# A nanobody against a DUF3343 domain-containing protein from Dehalobacterium formicoaceticum

Target: MTLENSYCVVIACGNTHVAMKVQKILNERGFNVFMMPTLRKIAAGCGLSIRFSSDELSNIQKSVYEMSIEPSLHQFYKVETNMGKYKVSQIG

Starting nanobody, numbered sequentially like the target: DVQLVESGGGSVQAGGSLRLSCAASGRTSSLDAMAWFRQAPGKEREFVVAIFWFLGLTSYADSVKGRFTISVDNAKDTVYLQMNSLKPEDTAVYYCAAREETDGDDDTYDYWGLGTQVTVSS

Predicted starting complex, target first:
Amino acid sequence: MTLENSYCVVIACGNTHVAMKVQKILNERGFNVFMMPTLRKIAAGCGLSIRFSSDELSNIQKSVYEMSIEPSLHQFYKVETNMGKYKVSQIG
Amino acid sequence: DVQLVESGGGSVQAGGSLRLSCAASGRTSSLDAMAWFRQAPGKEREFVVAIFWFLGLTSYADSVKGRFTISVDNAKDTVYLQMNSLKPEDTAVYYCAAREETDGDDDTYDYWGLGTQVTVSS
């Protein structure tokens, strides 16, 4: 699936166990999320991240909060594309 | 260590279509984006479209939105550019380009094909 001139949201996780747990639970809850390599622009502690459409941000943030994972182990980032490059900014 | 080969260029009348291909070979697993650029005589090279592998996103220049579509053949490491409703202004050499992921704000694409000529006559 390709998204023209859109942005996505990425959850950078502190370790692989957290990344796998978050992806599994979000998929089980019906969210459309995908595992991806952590972007090098994100100086995270683990090489796996979870991407999803910005449309689901509020509900996914709520769902992740309910997992009772230590807050420092997940960070949300907005990734925007522009003319052959992308920009990363931390959110929420 | 990555080589890009374009094909599919040619001449077509305005309103016509062409499909460009870019075959990538070598150490392609580290690429995070592939893109098409074009350059008309006497003009600066301009961005046409990119696909970002890890993000699953595409980005089109405004001048080609709705007319051009980028697609991929994962089995062959090939990227396609379907160009519909072609205009004389689309006449240019089209270059396939690719880049590896960086941690900086580098706009530079590291790997380039030799280009394929597209000529659209009125």

All structures and binding changes here are computed predictions, not laboratory measurements.

## Target L39, R40 and the surrounding surface

Step 1. Is binding lost with D32→R in CDR1 and T58→H in CDR2?

Prediction: No, it is preserved. Binder position 32 loses its hydrogen bond to target Y86, while position 58 trades contact with target T2 for a backbone hydrogen bond to S6. Neither old contact appears essential. The starting design remains the template.

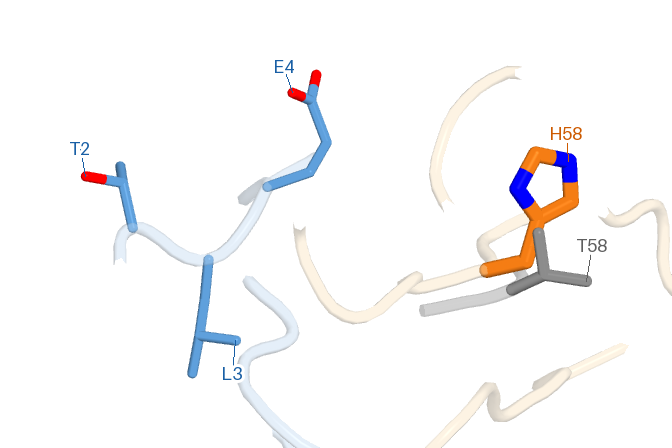
T58→H near target T2, L3 and E4, with old side chains gray, new ones orange and target residues blue. Each close-up shows one of several predicted models, with close polar atoms joined by dashes; the description keeps to bonds found in a majority of the models.

Step 2. Do D32→E and, in CDR3, E101→P improve or worsen binding?

Prediction: Neither; the pair looks neutral and is not kept. Binder E32 retains the hydrogen bond to target Y86 and adds packing there. P101 touches target R40 but gives up L39 and the bond to R40's backbone, so gains and losses may cancel.

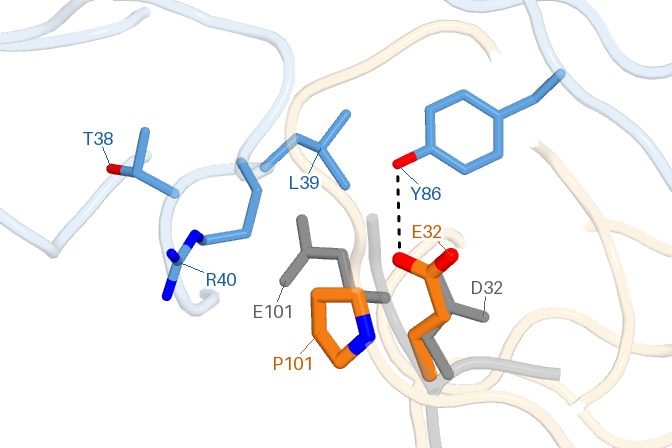
E101→P and D32→E beside target T38, L39, R40 and Y86.

Step 3. Would F54→W in CDR2 with E101→D make a stronger or weaker candidate?

Prediction: Stronger, it seems. The larger ring at binder position 54 keeps target P37 and also reaches L39. The shorter acid at 101 keeps its contacts with target L39 and R40 and adds a hydrogen bond to Y86. Either could help, and both enter the template.

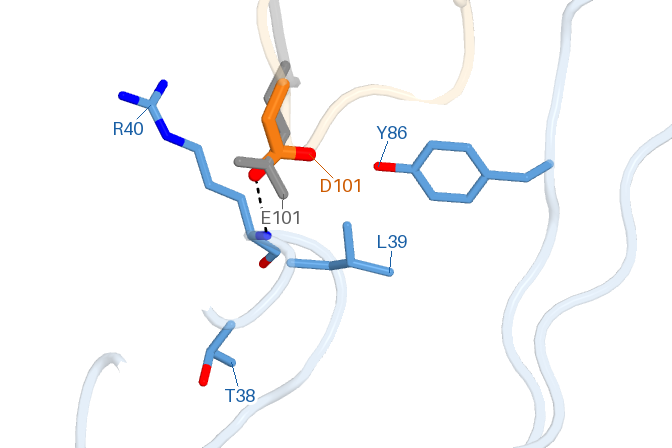
E101→D beside target T38, L39, R40 and Y86.

Step 4. With W53→L in CDR2, plus T102→L and D106→G in CDR3, does the variant bind less or more avidly?

Prediction: More avidly, and it becomes the template. Binder position 53 has no lasting contact either way. Position 102, previously grazing the target, forms a backbone hydrogen bond with R40. Binder G106 edges toward target G84 and Y86, and binder R99 gains a bond to G84's backbone. CDR3 may simply sit better.

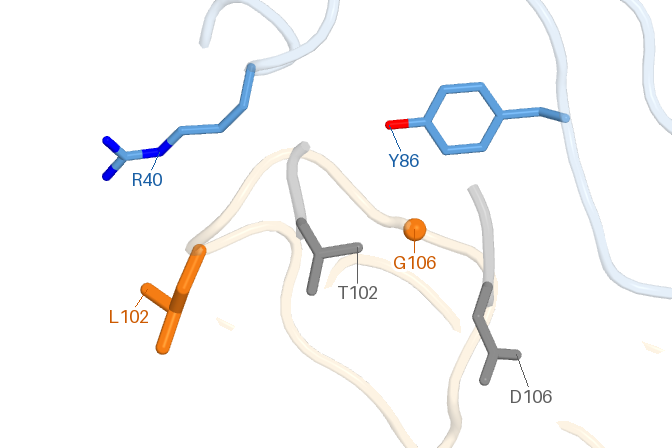
D106→G and T102→L near target R40 and Y86, with the old binder laid onto the new pose.

Step 5. True or false: R99→L, L102→T and D105→E, all in CDR3, weaken binding.

Prediction: True, and the template stands. Leucine's side chain cannot replace binder R99's hydrogen bond to target G84. T102 loses the backbone bond to target R40, and position 105 drifts from its faint contact with K41. A looser CDR3 is a plausible cause.

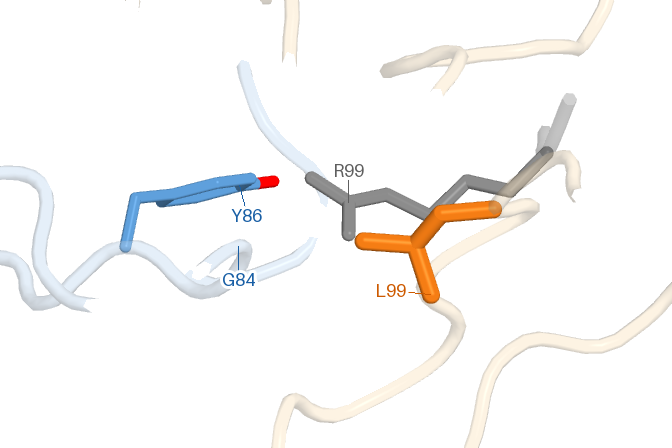
R99→L beside target G84 and Y86.

Step 6. What happens to binding with I51→V in CDR2 and D101→E?

Prediction: It weakens, so both are dropped. Binder position 51 stays clear of the target. E101 forms a salt bridge with target R40 but loses L39 and the hydrogen bonds to R40's backbone and Y86, and the pose shifts. The shorter aspartate may fit better, consistent with step 3.

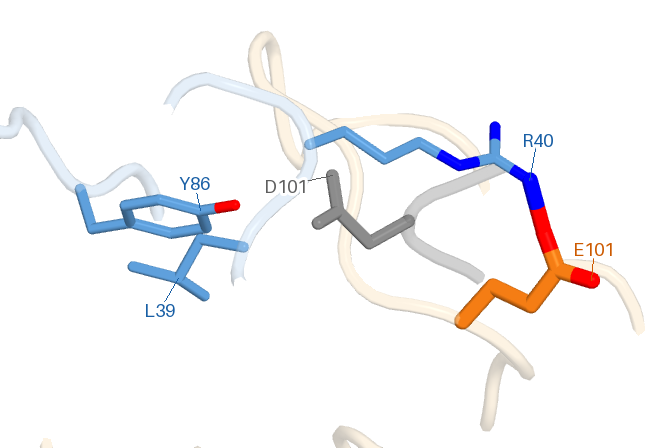
D101→E beside target L39, R40 and Y86.

## Target G84 to Y86

Step 7. Is binding lost with F52→N in CDR2 and D101→E?

Prediction: Yes, it declines sharply, and the template stays. Binder F52 normally lies against target T81, G84, K85 and Y86, a patch that small, polar asparagine probably cannot cover. D101's bonds are also at risk. The variant cannot be placed reliably, so its contacts are unknown.

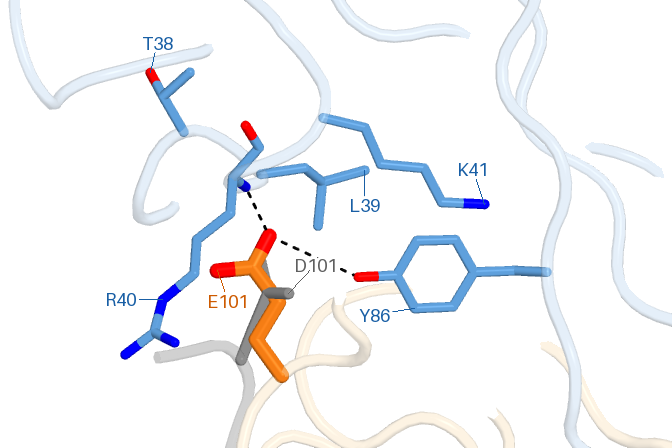
D101→E with target T38, L39, R40, K41 and Y86.

Step 8. Do F52→H, L102→F and G106→E improve or worsen binding?

Prediction: They worsen it and are discarded. Of F52's four target partners, histidine keeps only Y86. Binder F102 exchanges the backbone bond to target R40 for packing against L39, Y86 and V88, while E106 finds no stable partner. The new aromatic contacts apparently fail to cover the losses.

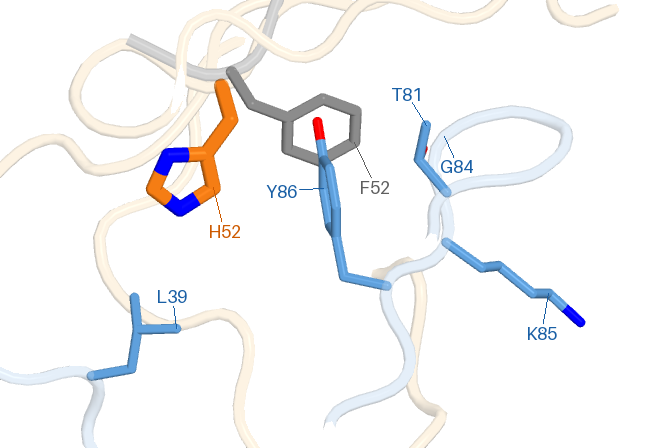
F52→H amid target L39, T81, G84, K85 and Y86.

Step 9. Would R99→N with Y109→S, both in CDR3, make a stronger or weaker candidate?

Prediction: Much weaker, it seems, leaving the template unchanged. Both original side chains hydrogen-bond to the backbone of target G84. Their shorter replacements may not reach it, though no trustworthy pose emerges to confirm this.

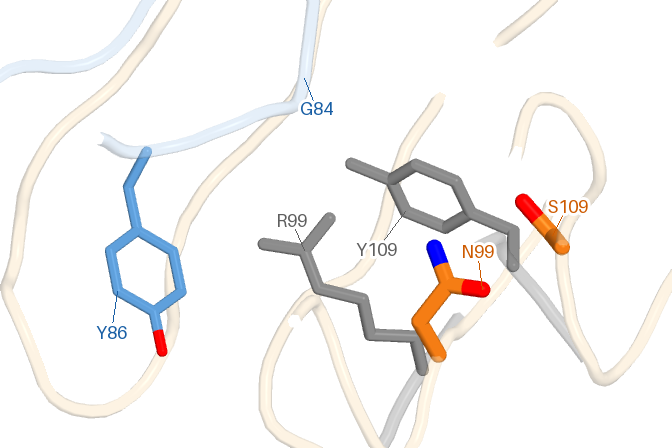
R99→N and Y109→S with target G84 and Y86.

## CDR2 and CDR3 across target P37, R51 and Y86

Step 10. With W54→Q, L102→T and G106→D, does the variant bind less or more avidly?

Prediction: Less avidly, so it is set aside. Binder Q54 keeps target P37 and the backbone bond to R51 but loses L39, as might be expected without the broad ring. The other mutations undo part of step 4: T102 loses its bond to target R40, and D106 makes no persistent contact.

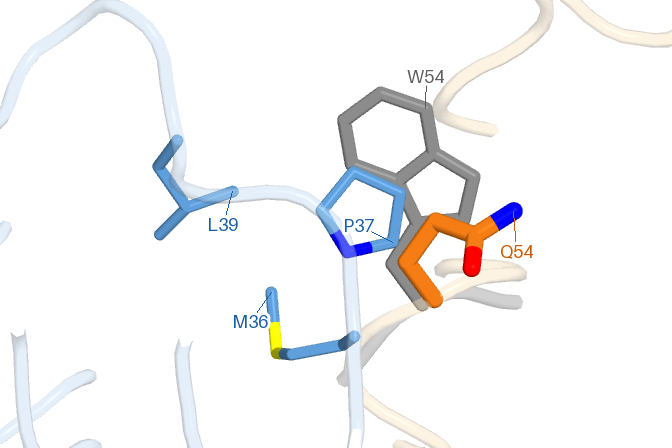
W54→Q beside target M36, P37 and L39.

Step 11. True or false: G56→D in CDR2 with D107→G in CDR3 weakens binding.

Prediction: False; binding strengthens, and this becomes the template. Binder position 56, which only brushed target R51, now forms a salt bridge with it. Position 107 largely releases target K85, while neighboring binder G106 pairs backbone to backbone with target Y86, perhaps helped by the added flexibility. These gains seem to outweigh hydrogen bonds lost at binder L55, R99 and L102.

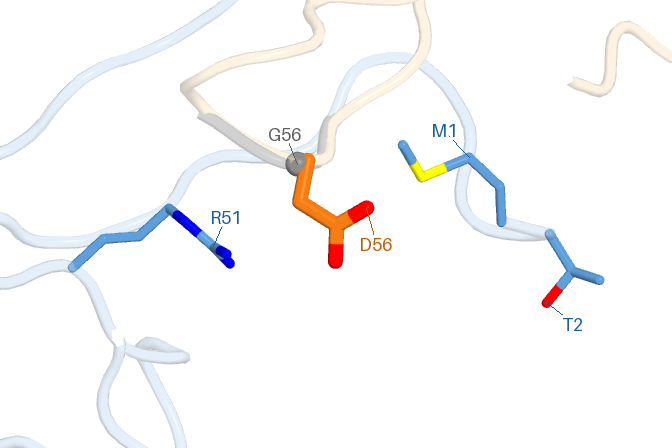
G56→D near target M1, T2 and R51.

Step 12. What happens to binding with T58→I and G107→R?

Prediction: It gets much weaker, and neither is kept. Binder position 58 goes from light contacts to packing against target L3, but R107 finds no partner, and binder W54 and D101 both lose target L39. A bulky positive residue near target K85 may be unwelcome.

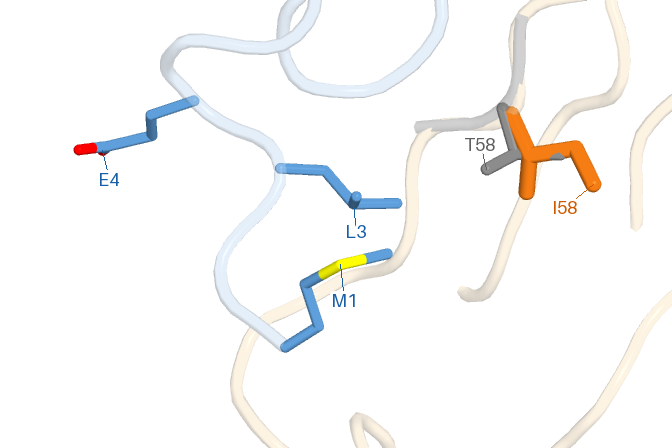
T58→I near target M1, L3 and E4.

Step 13. Is binding lost with D32→G and G106→P?

Prediction: Yes, it falls steeply, and the template holds. Binder position 32 loses only marginal contacts. P106 rests against target K85 in place of the backbone bond to Y86, and binder F52 and L55 also lose Y86. Proline's rigidity and missing backbone NH could explain the disruption.

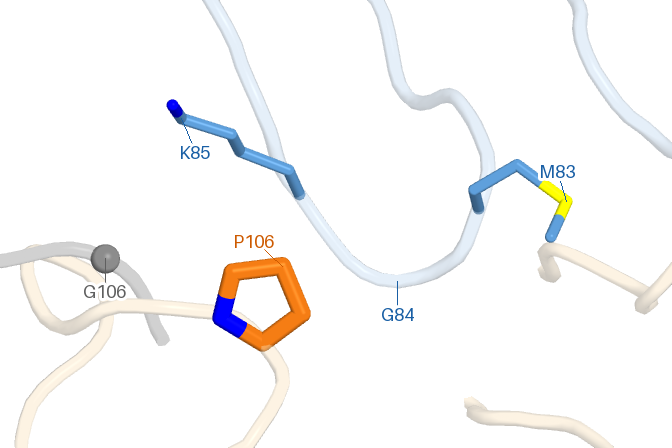
G106→P near target M83, G84 and K85, with the old binder laid onto the new pose.

Step 14. Do F52→Y and D56→G improve or worsen binding?

Prediction: They worsen it greatly and are not adopted. Binder Y52 hydrogen-bonds to the backbone of target G84 and K85 but stops packing against K85 and Y86. G56 forfeits the salt bridge to target R51, and binder G106 and Y109 lose their hydrogen bonds. Either mutation could be responsible.

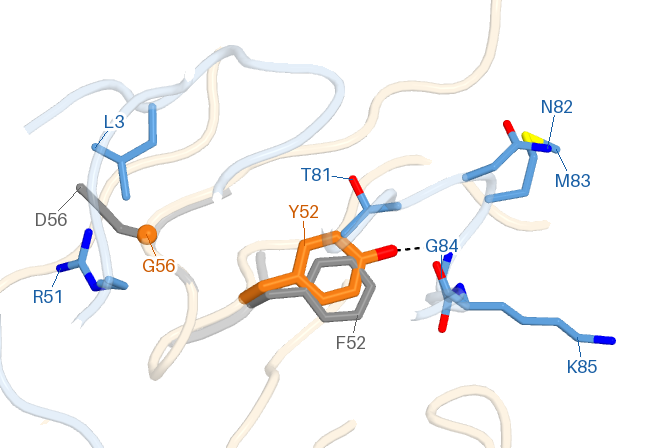
F52→Y and D56→G with target L3, R51 and T81 through K85.

Step 15. Would L57→S with T58→Q, both in CDR2, make a stronger or weaker candidate?

Prediction: Far weaker, it seems, so the template is retained. Binder L57 nestles against target Y7, C8 and T81, whereas serine offers just a hydrogen bond to T81. Q58, like the threonine before it, only skims the target. Binder F52, W54 and L55 also lose contacts, suggesting that L57 helps seat the loop.

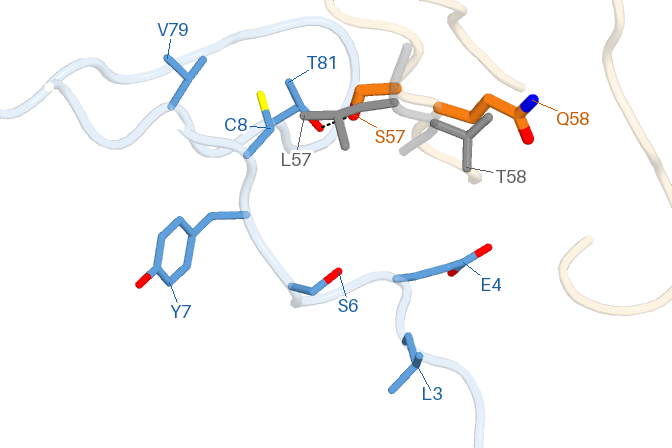
L57→S and T58→Q with target L3, E4, S6, Y7, C8, V79 and T81.

Step 16. With F52→K, L55→R in CDR2, and R99→V, does the variant bind less or more avidly?

Prediction: Far less avidly, with no dependable pose, and it is not kept. Binder L55 normally packs against target C8, M36, V79 and Y86, while binder R99 now only grazes Y86. Putting positive charges in place of hydrophobic F52 and L55, close to target K85 and R51, is the likely problem.

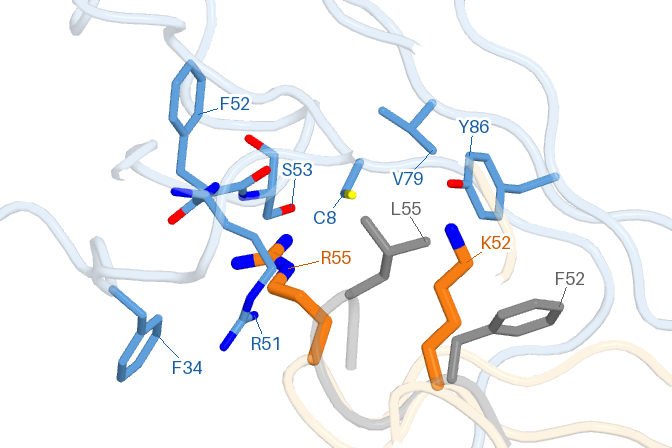
L55→R and F52→K near target C8, F34, R51, F52, S53, V79 and Y86, with the variant laid onto the earlier pose.

## The complex as a whole

The best design comes from step 11 and carries W53→L, F54→W, G56→D, E101→D, T102→L, D106→G and D107→G. It is predicted to bind far better than the start, with moderate confidence in the modelled interface.

Final sequence: DVQLVESGGGSVQAGGSLRLSCAASGRTSSLDAMAWFRQAPGKEREFVVAIFLWLDLTSYADSVKGRFTISVDNAKDTVYLQMNSLKPEDTAVYYCAAREDLDGDGGTYDYWGLGTQVTVSS

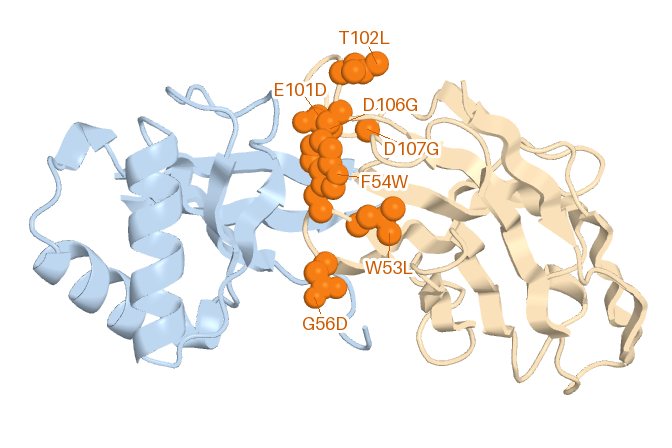
The final complex, with the target pale blue, the binder pale orange and changed side chains as orange spheres.

## What this target wants

The predictions favor a hydrophobic CDR2. Binder F52 covers target T81 and G84 to Y86, W54 spans M36, P37 and L39, and the binder's leucines at 55 and 57 pack around target C8. Binder framework F47 adds contact with target M83 and G84.

Around this core, they favor well-placed polar groups: binder D56 facing target R51, a short acid at 101 bridging R40's backbone and Y86, and binder Y109 reaching target G84. Glycines at binder positions 106 and 107 appear to let the CDR3 backbone pair with target Y86.

They disfavor polar or charged replacements in the core, even tyrosine at 52, as well as proline or acids at 106, arginine at 107, and shortening binder R99 and Y109 together. Every step combines mutations, so these preferences are inferences rather than isolated effects.